# Reading the interface of a minibinder against a plasmid stabilization protein

The starting design is an 89-residue helical minibinder, set against a strand and neighbouring helices of a plasmid stabilization protein from Hymenobacter.

Target sequence: MAKITFTLGARDDLHQLHEYLTQTSPAYAERLLDKIISRVDALHQFPQMGWTLPEAPGDQLLRELLEGSYRIIYEVLPNDRILILKIHHTSRPLPDLSQL

Starting design: MKSPELIRELRELISRAREEARENADDEEFSAETIFEGRRIRKAVLAAMSPENRELFRSLLRKLLYVFFDPTDEDDLEELVEVVEELLQ

Here is the predicted structure of the unmutated complex.
């Protein structure tokens, strides 16, 4: 079974997302976080279900999942590992992924 | 799930989250396992509460998704355990 980890940045993204949305709708913030976590959990069975991101720098093979208006950026690594790199609102510019 | 069993699982989750935070203080990666377990336990706690209590304490129970990100929030986590324990009796 794949081992899923979050970068510090992706964990911070979840925290900031929740803090932002809770100010206007705590119920929505909870439902969205639950859906995002459920999507990440599905990667245990289907690690390559996300679309590849061709604009990734170097030879890095990045993938994305969509949940609502949020992109979950991840990488499938050797030895049954999956690294969640970024959780990002689709309306914002994607940061430089080589810095994640 | 019976209330004493659920409280034991909640305490075990908090203990693992604190240990993980201490072990991973300088790490750039954090295991998702405690996040998945926190989500499961939160759902079980909400299901065991009356509808009135669910809404009243929803924001506090939200911390079960975040207990693994901020171990310095120990007072809130202990309050969470005490409140859940009282309301499930």
């Amino acid at each position: 079974m794949a081992k899923i980890t979050f970068t510090l940045g992706a964990r911070d993204d979840l925290h900031q997302l929740h803090e932002y949305l809770t100010q206007t709708s705590p119920a929505y913030a909870e439902r969205l976080l639950d859906k995002i976590i459920s999507r990440v959990d599905a990667l245990h069975q289907f690690p390559q279900m996300g679309w590849t991101l061709p604009e990734a720098p170097g030879d890095q093979l990045l993938r994305e999942l969509l949940e609502g208006s949020y992109r979950i950026i991840y990488e499938v690594l050797p030895n049954d590992r999956i690294l969640i790199l970024k959780i990002h609102h689709t309306s914002r510019p994607l940061p430089d992924l080589s810095q994640l | 799930m019976k209330s004493p069993e659920l409280i034991r699982e909640l305490r075990e989750l908090i203990s693992r989250a604190r240990e993980e935070a201490r072990e991973n203080a300088d790490d750039e990666e954090f295991s998702a396992e405690t996040i998945f377990e926190g989500r499961r336990i939160r759902k079980a706690v909400l299901a065991a509460m009356s509808p009135e209590n669910r809404e009243l304490f929803r924001s506090l129970l939200r911390k079960l998704l975040y207990v693994f990100f901020d171990p310095t929030d120990e007072d809130d986590l202990e309050e969470l355990v005490e409140v859940v324990e009282e309301l499930l009796q």

Binder residues E28, F30 and A32, running from a loop into helix 2, make backbone hydrogen bonds with the target's L8, F6 and I4. From helix 2, F36 rests on target I4, I37, V40, D41 and H44, while R39, R42 and K43 form salt bridges with target D34 and E30. Helix 3 covers the target's R11, L14, H18, E30 and L33.

Every structure and binding outcome here is computed rather than measured. Each mutant is built from, and compared with, the current lead, initially the starting design.

## R to M at position 39

The R to M substitution is predicted to be neutral for affinity. Arginine lies along target D34, I37 and S38, forming a salt bridge with D34; methionine simply packs against L33 and D34. The bridge seems dispensable, or is offset by the new packing. The lead stays.

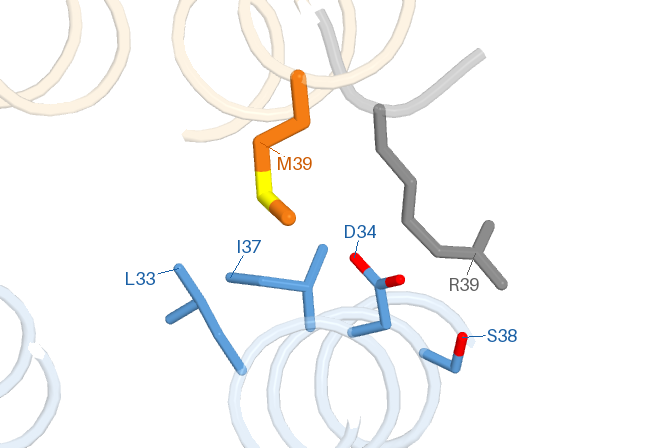
R to M at position 39 near target L33, D34, I37 and S38, with the old side chain gray, the new one orange and target residues blue. The close-ups each come from a single predicted structure, whose polar contacts are dashed; a bond that most other predictions lack is treated as absent in the text.

## F to W at position 68

Under F to W, predicted binding is essentially unaffected. Phenylalanine only grazes target R11 and tryptophan finds no lasting contact, so this position probably contributes little. The mutation is not kept.

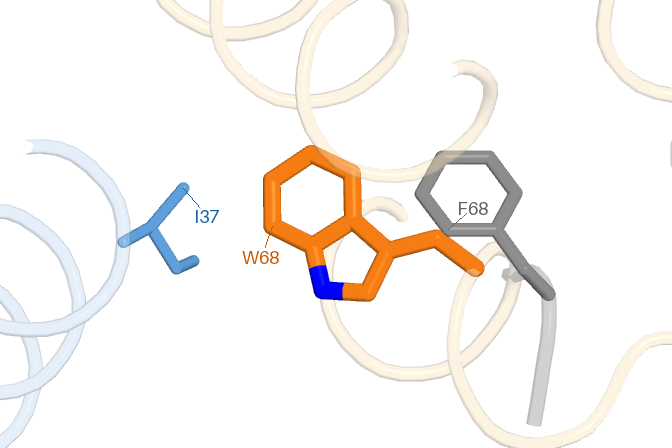
F to W at position 68, with target I37.

## E to V at position 28, R to F at position 39

Set against the current lead, this double mutant is expected to bind about the same. Valine keeps the backbone hydrogen bond to target L8, which needs no particular side chain. The binder shifts, and F39 meets target L14, H15, H18 and L33 in place of D34, I37 and S38. The rearrangement brings no net gain, and neither mutation is retained.

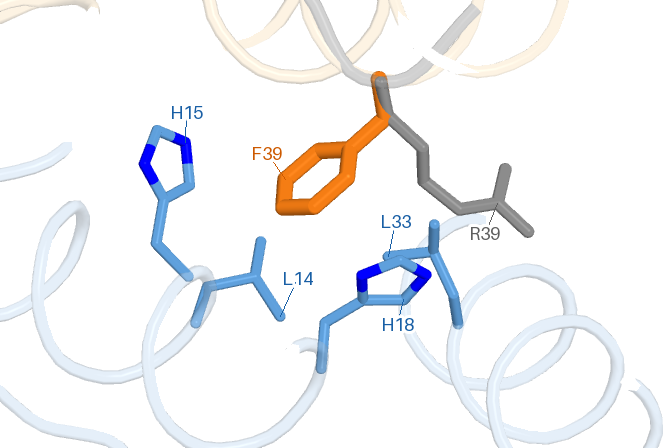
R to F at position 39, old binder overlaid on the new pose, with target L14, H15, H18 and L33.

## F to W at position 69

When F to W is introduced, the modelled complex is about as tight as before. Phenylalanine packs against target R11 and L14, whereas tryptophan just brushes R11. A large ring apparently earns little here, and the lead is unchanged.

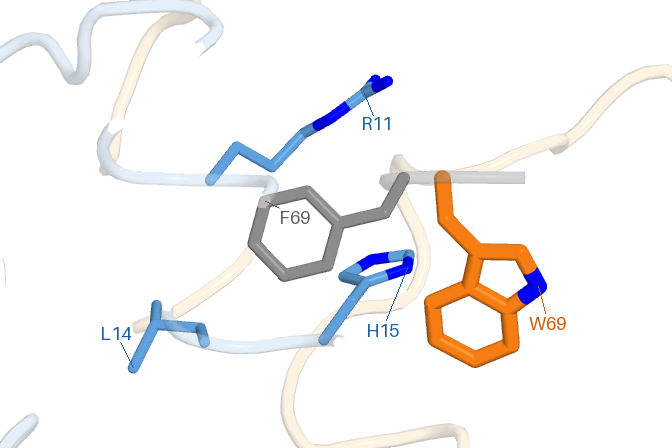
F to W at position 69, with target R11, L14 and H15.

## F to L at position 36, F to Q at position 69

These substitutions sharply reduce predicted affinity. No reliable pose emerges, so the new contacts cannot be read. Shrinking F36 plausibly underfills the patch around target I4, I37 and V40, while glutamine puts a polar group where F69 met target L14. Either could be responsible, and both are dropped.

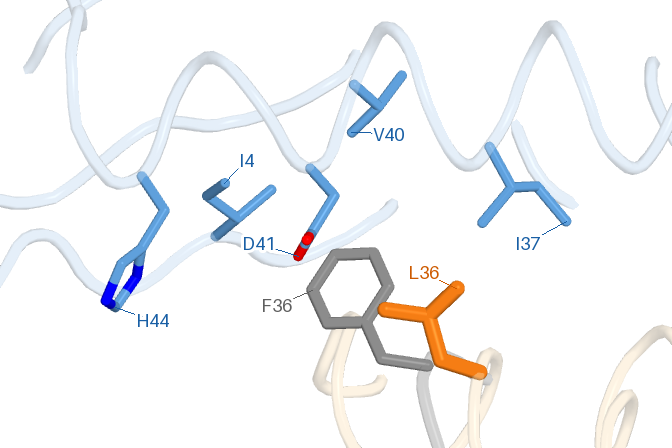
F to L at position 36, with target I4, I37, V40, D41 and H44.

## A to F at position 21, F to L at position 69

Under these mutations, predicted binding is better. F21 reaches from helix 1 to target R11, where alanine had no steady contact. L69 gives up R11, keeps L14 and adds H15 and L33. Binder K43 and R58 lose salt bridges, so added packing may outweigh charge pairing, though neither mutation can be credited alone. This mutant becomes the current lead.

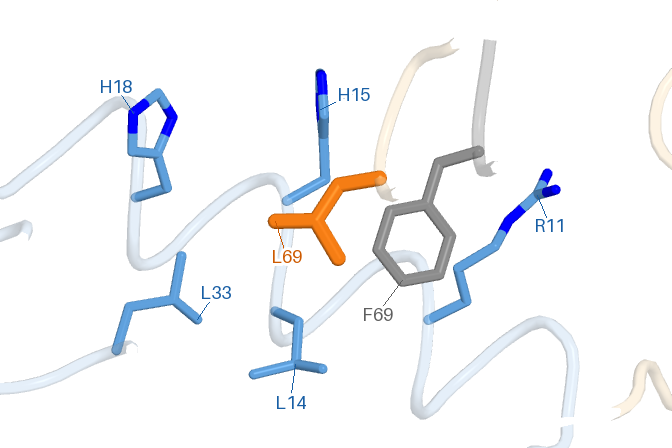
F to L at position 69, with target R11, L14, H15, H18 and L33.

## E to D at position 29

The aspartate mutant is predicted to bind more weakly than the lead. Glutamate hydrogen-bonds to target T5 and packs against L83; aspartate only skims these residues and F6 and T7. With the same charge but one methylene fewer, it probably lacks the reach. E29 stays.

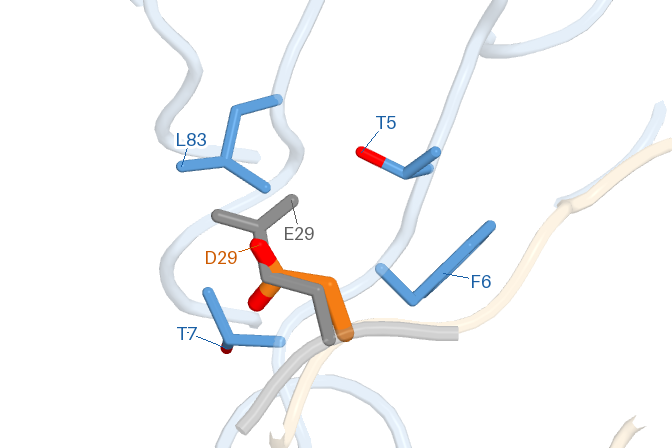
E to D at position 29, with target T5, F6, T7 and L83.

## F to W at position 21, E to H at position 28, R to N at position 39

When these mutations are introduced, the modelled complex is tighter. The pose shifts, and W21 lightly touches target L8 and R11, where phenylalanine packed on R11. Position 28 trades its backbone bond with L8 for a hydrogen bond to R11. N39 replaces the salt bridge to target D34 with a hydrogen bond and packs against L33 and I37, while binder K43 regains its bridge to D34. A shorter residue 39 may suit this seating, but the effects cannot be separated. All are carried forward.

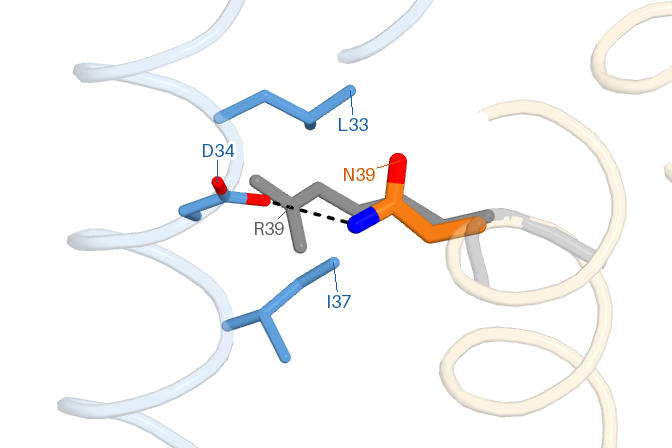
R to N at position 39, old binder overlaid on the new pose, with target L33, D34 and I37.

## I to L at position 35, N to R at position 39

These substitutions reduce predicted affinity. Residue 35 keeps target F6 but exchanges R11 for I37, and arginine restores the salt bridge to D34. The pose moves, with binder H28 returning from target R11 to L8. Recovering the bridge evidently does not guarantee a gain, and the lead stands.

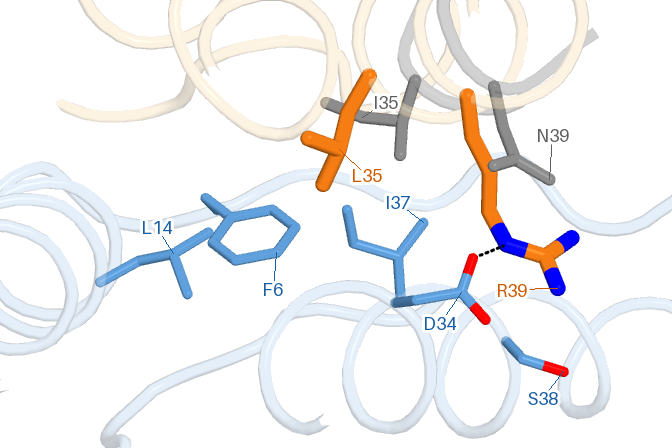
N to R at position 39 and I to L at position 35, old binder overlaid on the new pose, with target F6, L14, D34, I37 and S38.

## R to E at position 54

Under R to E, computed binding is better. Neither side chain makes lasting contact with the target. Elsewhere, binder I35 gains target I37, F36 gains H44 and R42 hydrogen-bonds to H18, while other contacts lapse. The contacts offer no direct explanation, though the charge reversal might act indirectly. E54 joins the lead.

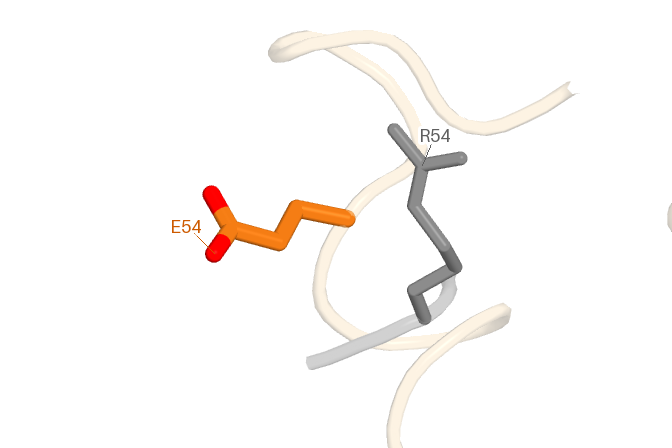
R to E at position 54, with no target residue near enough to draw.

## W to F at position 21, N to R at position 39, M to A at position 49

Compared with the lead, this mutant is expected to bind far more weakly. F21 still meets target L8, R39 swaps a hydrogen bond with D34 for a salt bridge, and position 49 stays off the interface. Binder H28 and I35 both lose target R11, which may matter, but no single mutation can be blamed. None is kept.

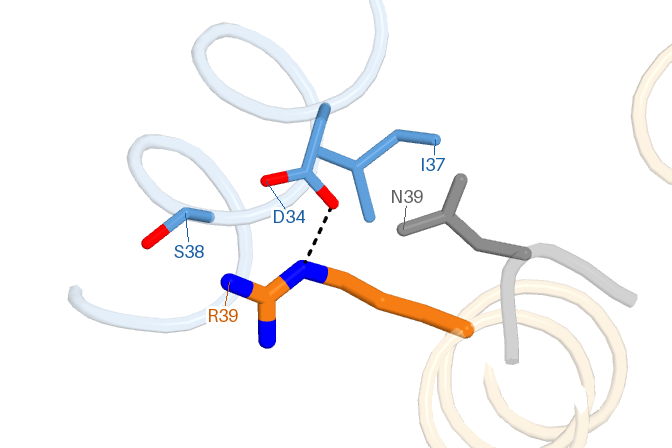
N to R at position 39, with target D34, I37 and S38.

## S to P at position 31

When S to P is introduced, the predicted complex is weaker. Both residues only graze target I4 and T5, but binder H28 loses its bond to R11. Proline may constrain the backbone between binder F30 and A32, which pair with the target's strand. Serine remains.

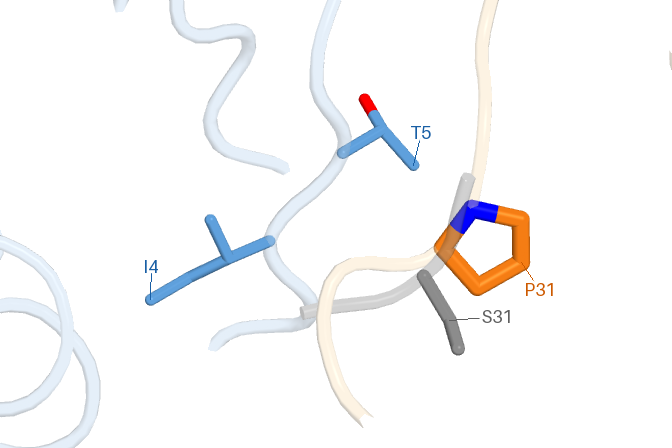
S to P at position 31, with target I4 and T5.

## F to V at position 30

The F to V substitution reduces predicted affinity. Valine preserves the backbone bond to target F6 and the packing against R11, but binder I35 loses target I37 and F36 loses H44. The larger ring may help seat the adjoining helix. F30 is retained.

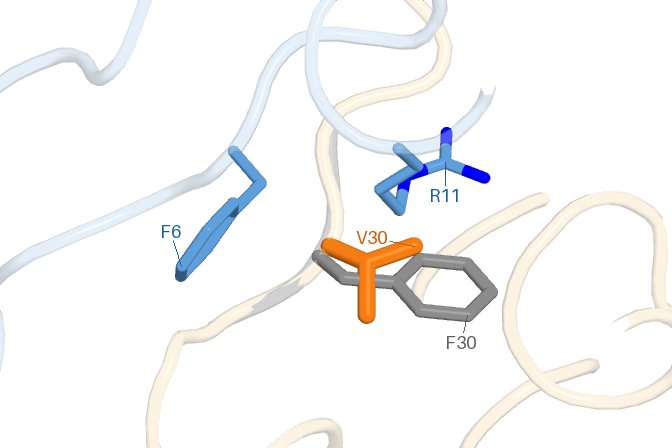
F to V at position 30, with target F6 and R11.

## A to G at position 32

Under A to G, predicted binding is better. Glycine keeps the backbone bond to target I4 while giving up alanine's packing against I4 and F6. Binder F36 now reaches both, so removing the methyl group probably makes room for the ring. Binder L69 also gains a backbone hydrogen bond to target R11. This mutant becomes the lead.

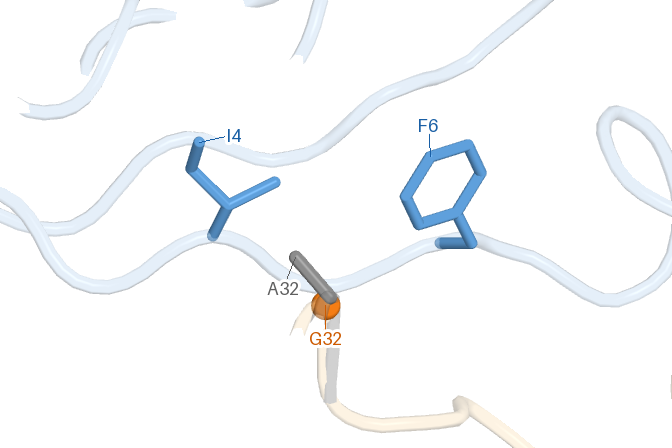
A to G at position 32, with target I4 and F6.

## W to F at position 21, L to M at position 65

This mutant is predicted to bind far more weakly than the lead. Methionine touches target H15, H18 and L33, as leucine does. F21, however, loses tryptophan's contact with target L8, and binder H28 loses its bond to R11. Suspicion falls on the smaller ring, although it is not tested alone. Both mutations are discarded.

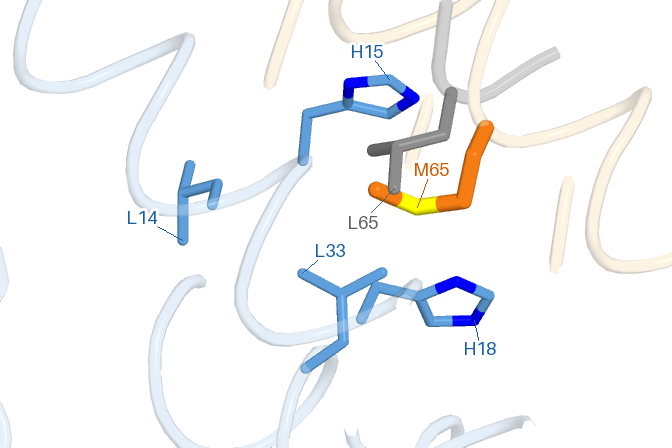
L to M at position 65, with target L14, H15, H18 and L33.

## H to G at position 28

When H to G is introduced, the modelled complex is weaker. Histidine packs against target L8 and hydrogen-bonds to R11; glycine makes just a backbone bond with L8. Lost packing and a more flexible loop are plausible causes. H28 stays.

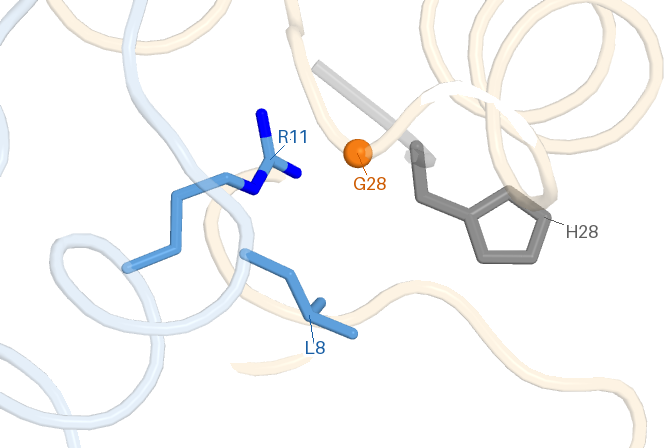
H to G at position 28, with target L8 and R11.

## F to V at position 30, alongside G32

In this background, F to V again reduces predicted affinity. Valine keeps the contacts with target F6 and R11, while binder H28 stops packing against L8. The losses differ from before but again lie elsewhere, suggesting that the ring supports its neighbours. The lead is unchanged.

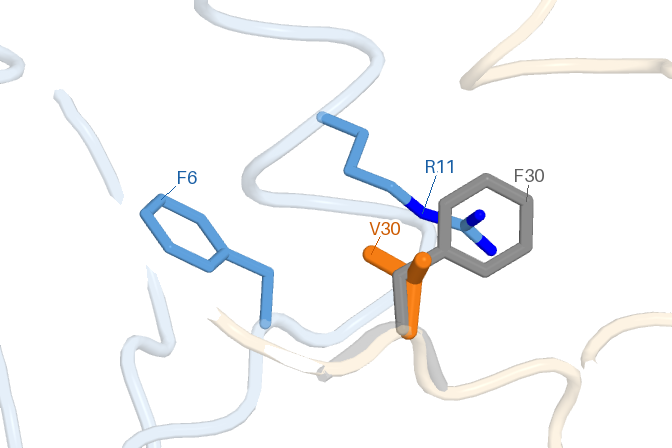
F to V at position 30 in the G32 background, with target F6 and R11.

## F to Y at position 36, L to M at position 65

Under these mutations, predicted binding is far worse. F36 spans target I4, F6, I37, V40, D41 and H44, yet tyrosine holds none of them steadily. M65 keeps target L33 and exchanges H15 and H18 for L14. The added hydroxyl may fit poorly in a largely nonpolar site, but methionine could share the blame. Neither is kept.

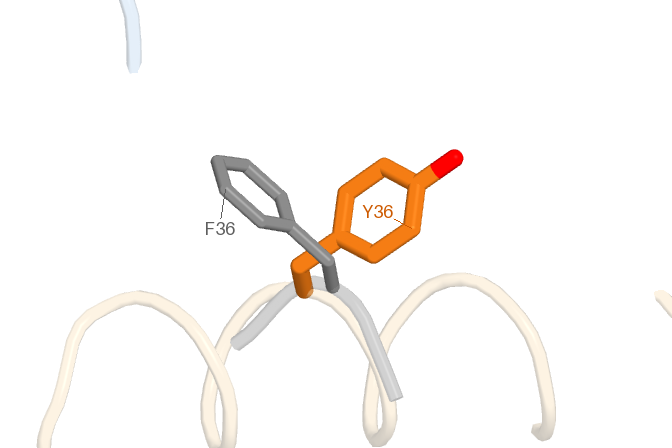
F to Y at position 36, old binder overlaid on the new pose, with no target residue near enough to draw.

## The final design

The best design overall is the lead that gains G32, carrying W21, H28, G32, N39, E54 and L69. It is predicted to bind far better than the start, with a confidently modelled interface.

Final design: MKSPELIRELRELISRAREEWRENADDHEFSGETIFEGNRIRKAVLAAMSPENEELFRSLLRKLLYVFLDPTDEDDLEELVEVVEELLQ

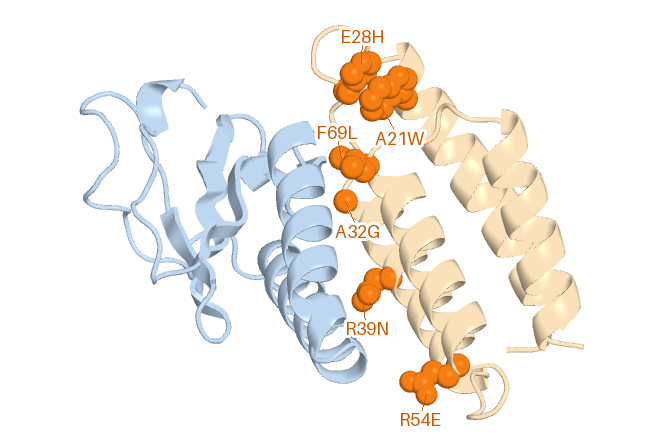
The final complex, with the target pale blue, the binder pale orange and side chains that differ from the start as orange spheres.

## What this target wants from a binder

The predictions favor backbone pairing with the target's I4 and F6 through binder positions 32 and 30. Glycine at 32 appears to leave room for phenylalanine at 36, which covers the patch around target I4, F6, I37 and V40 beside I35. The adjoining loop does best with glutamate's reach at 29, a ring at 30 and no proline at 31.

Around target L8 and R11, the favored combination is W21 with H28. Leucines at 65 and 69 cover target H15, with L65 extending to H18 and L33. Binder R42 and K43 supply positive charge to target E30 and D34, while neutral N39 suffices beside D34. E54 is favored for reasons the contacts leave open.

The predictions argue against shortening residues 28, 29 or 30, and show no benefit from tryptophan at 68 or 69. Replacing F36, W21 or L65, or restoring arginine at 39, also looks risky, although those changes appear only alongside other mutations.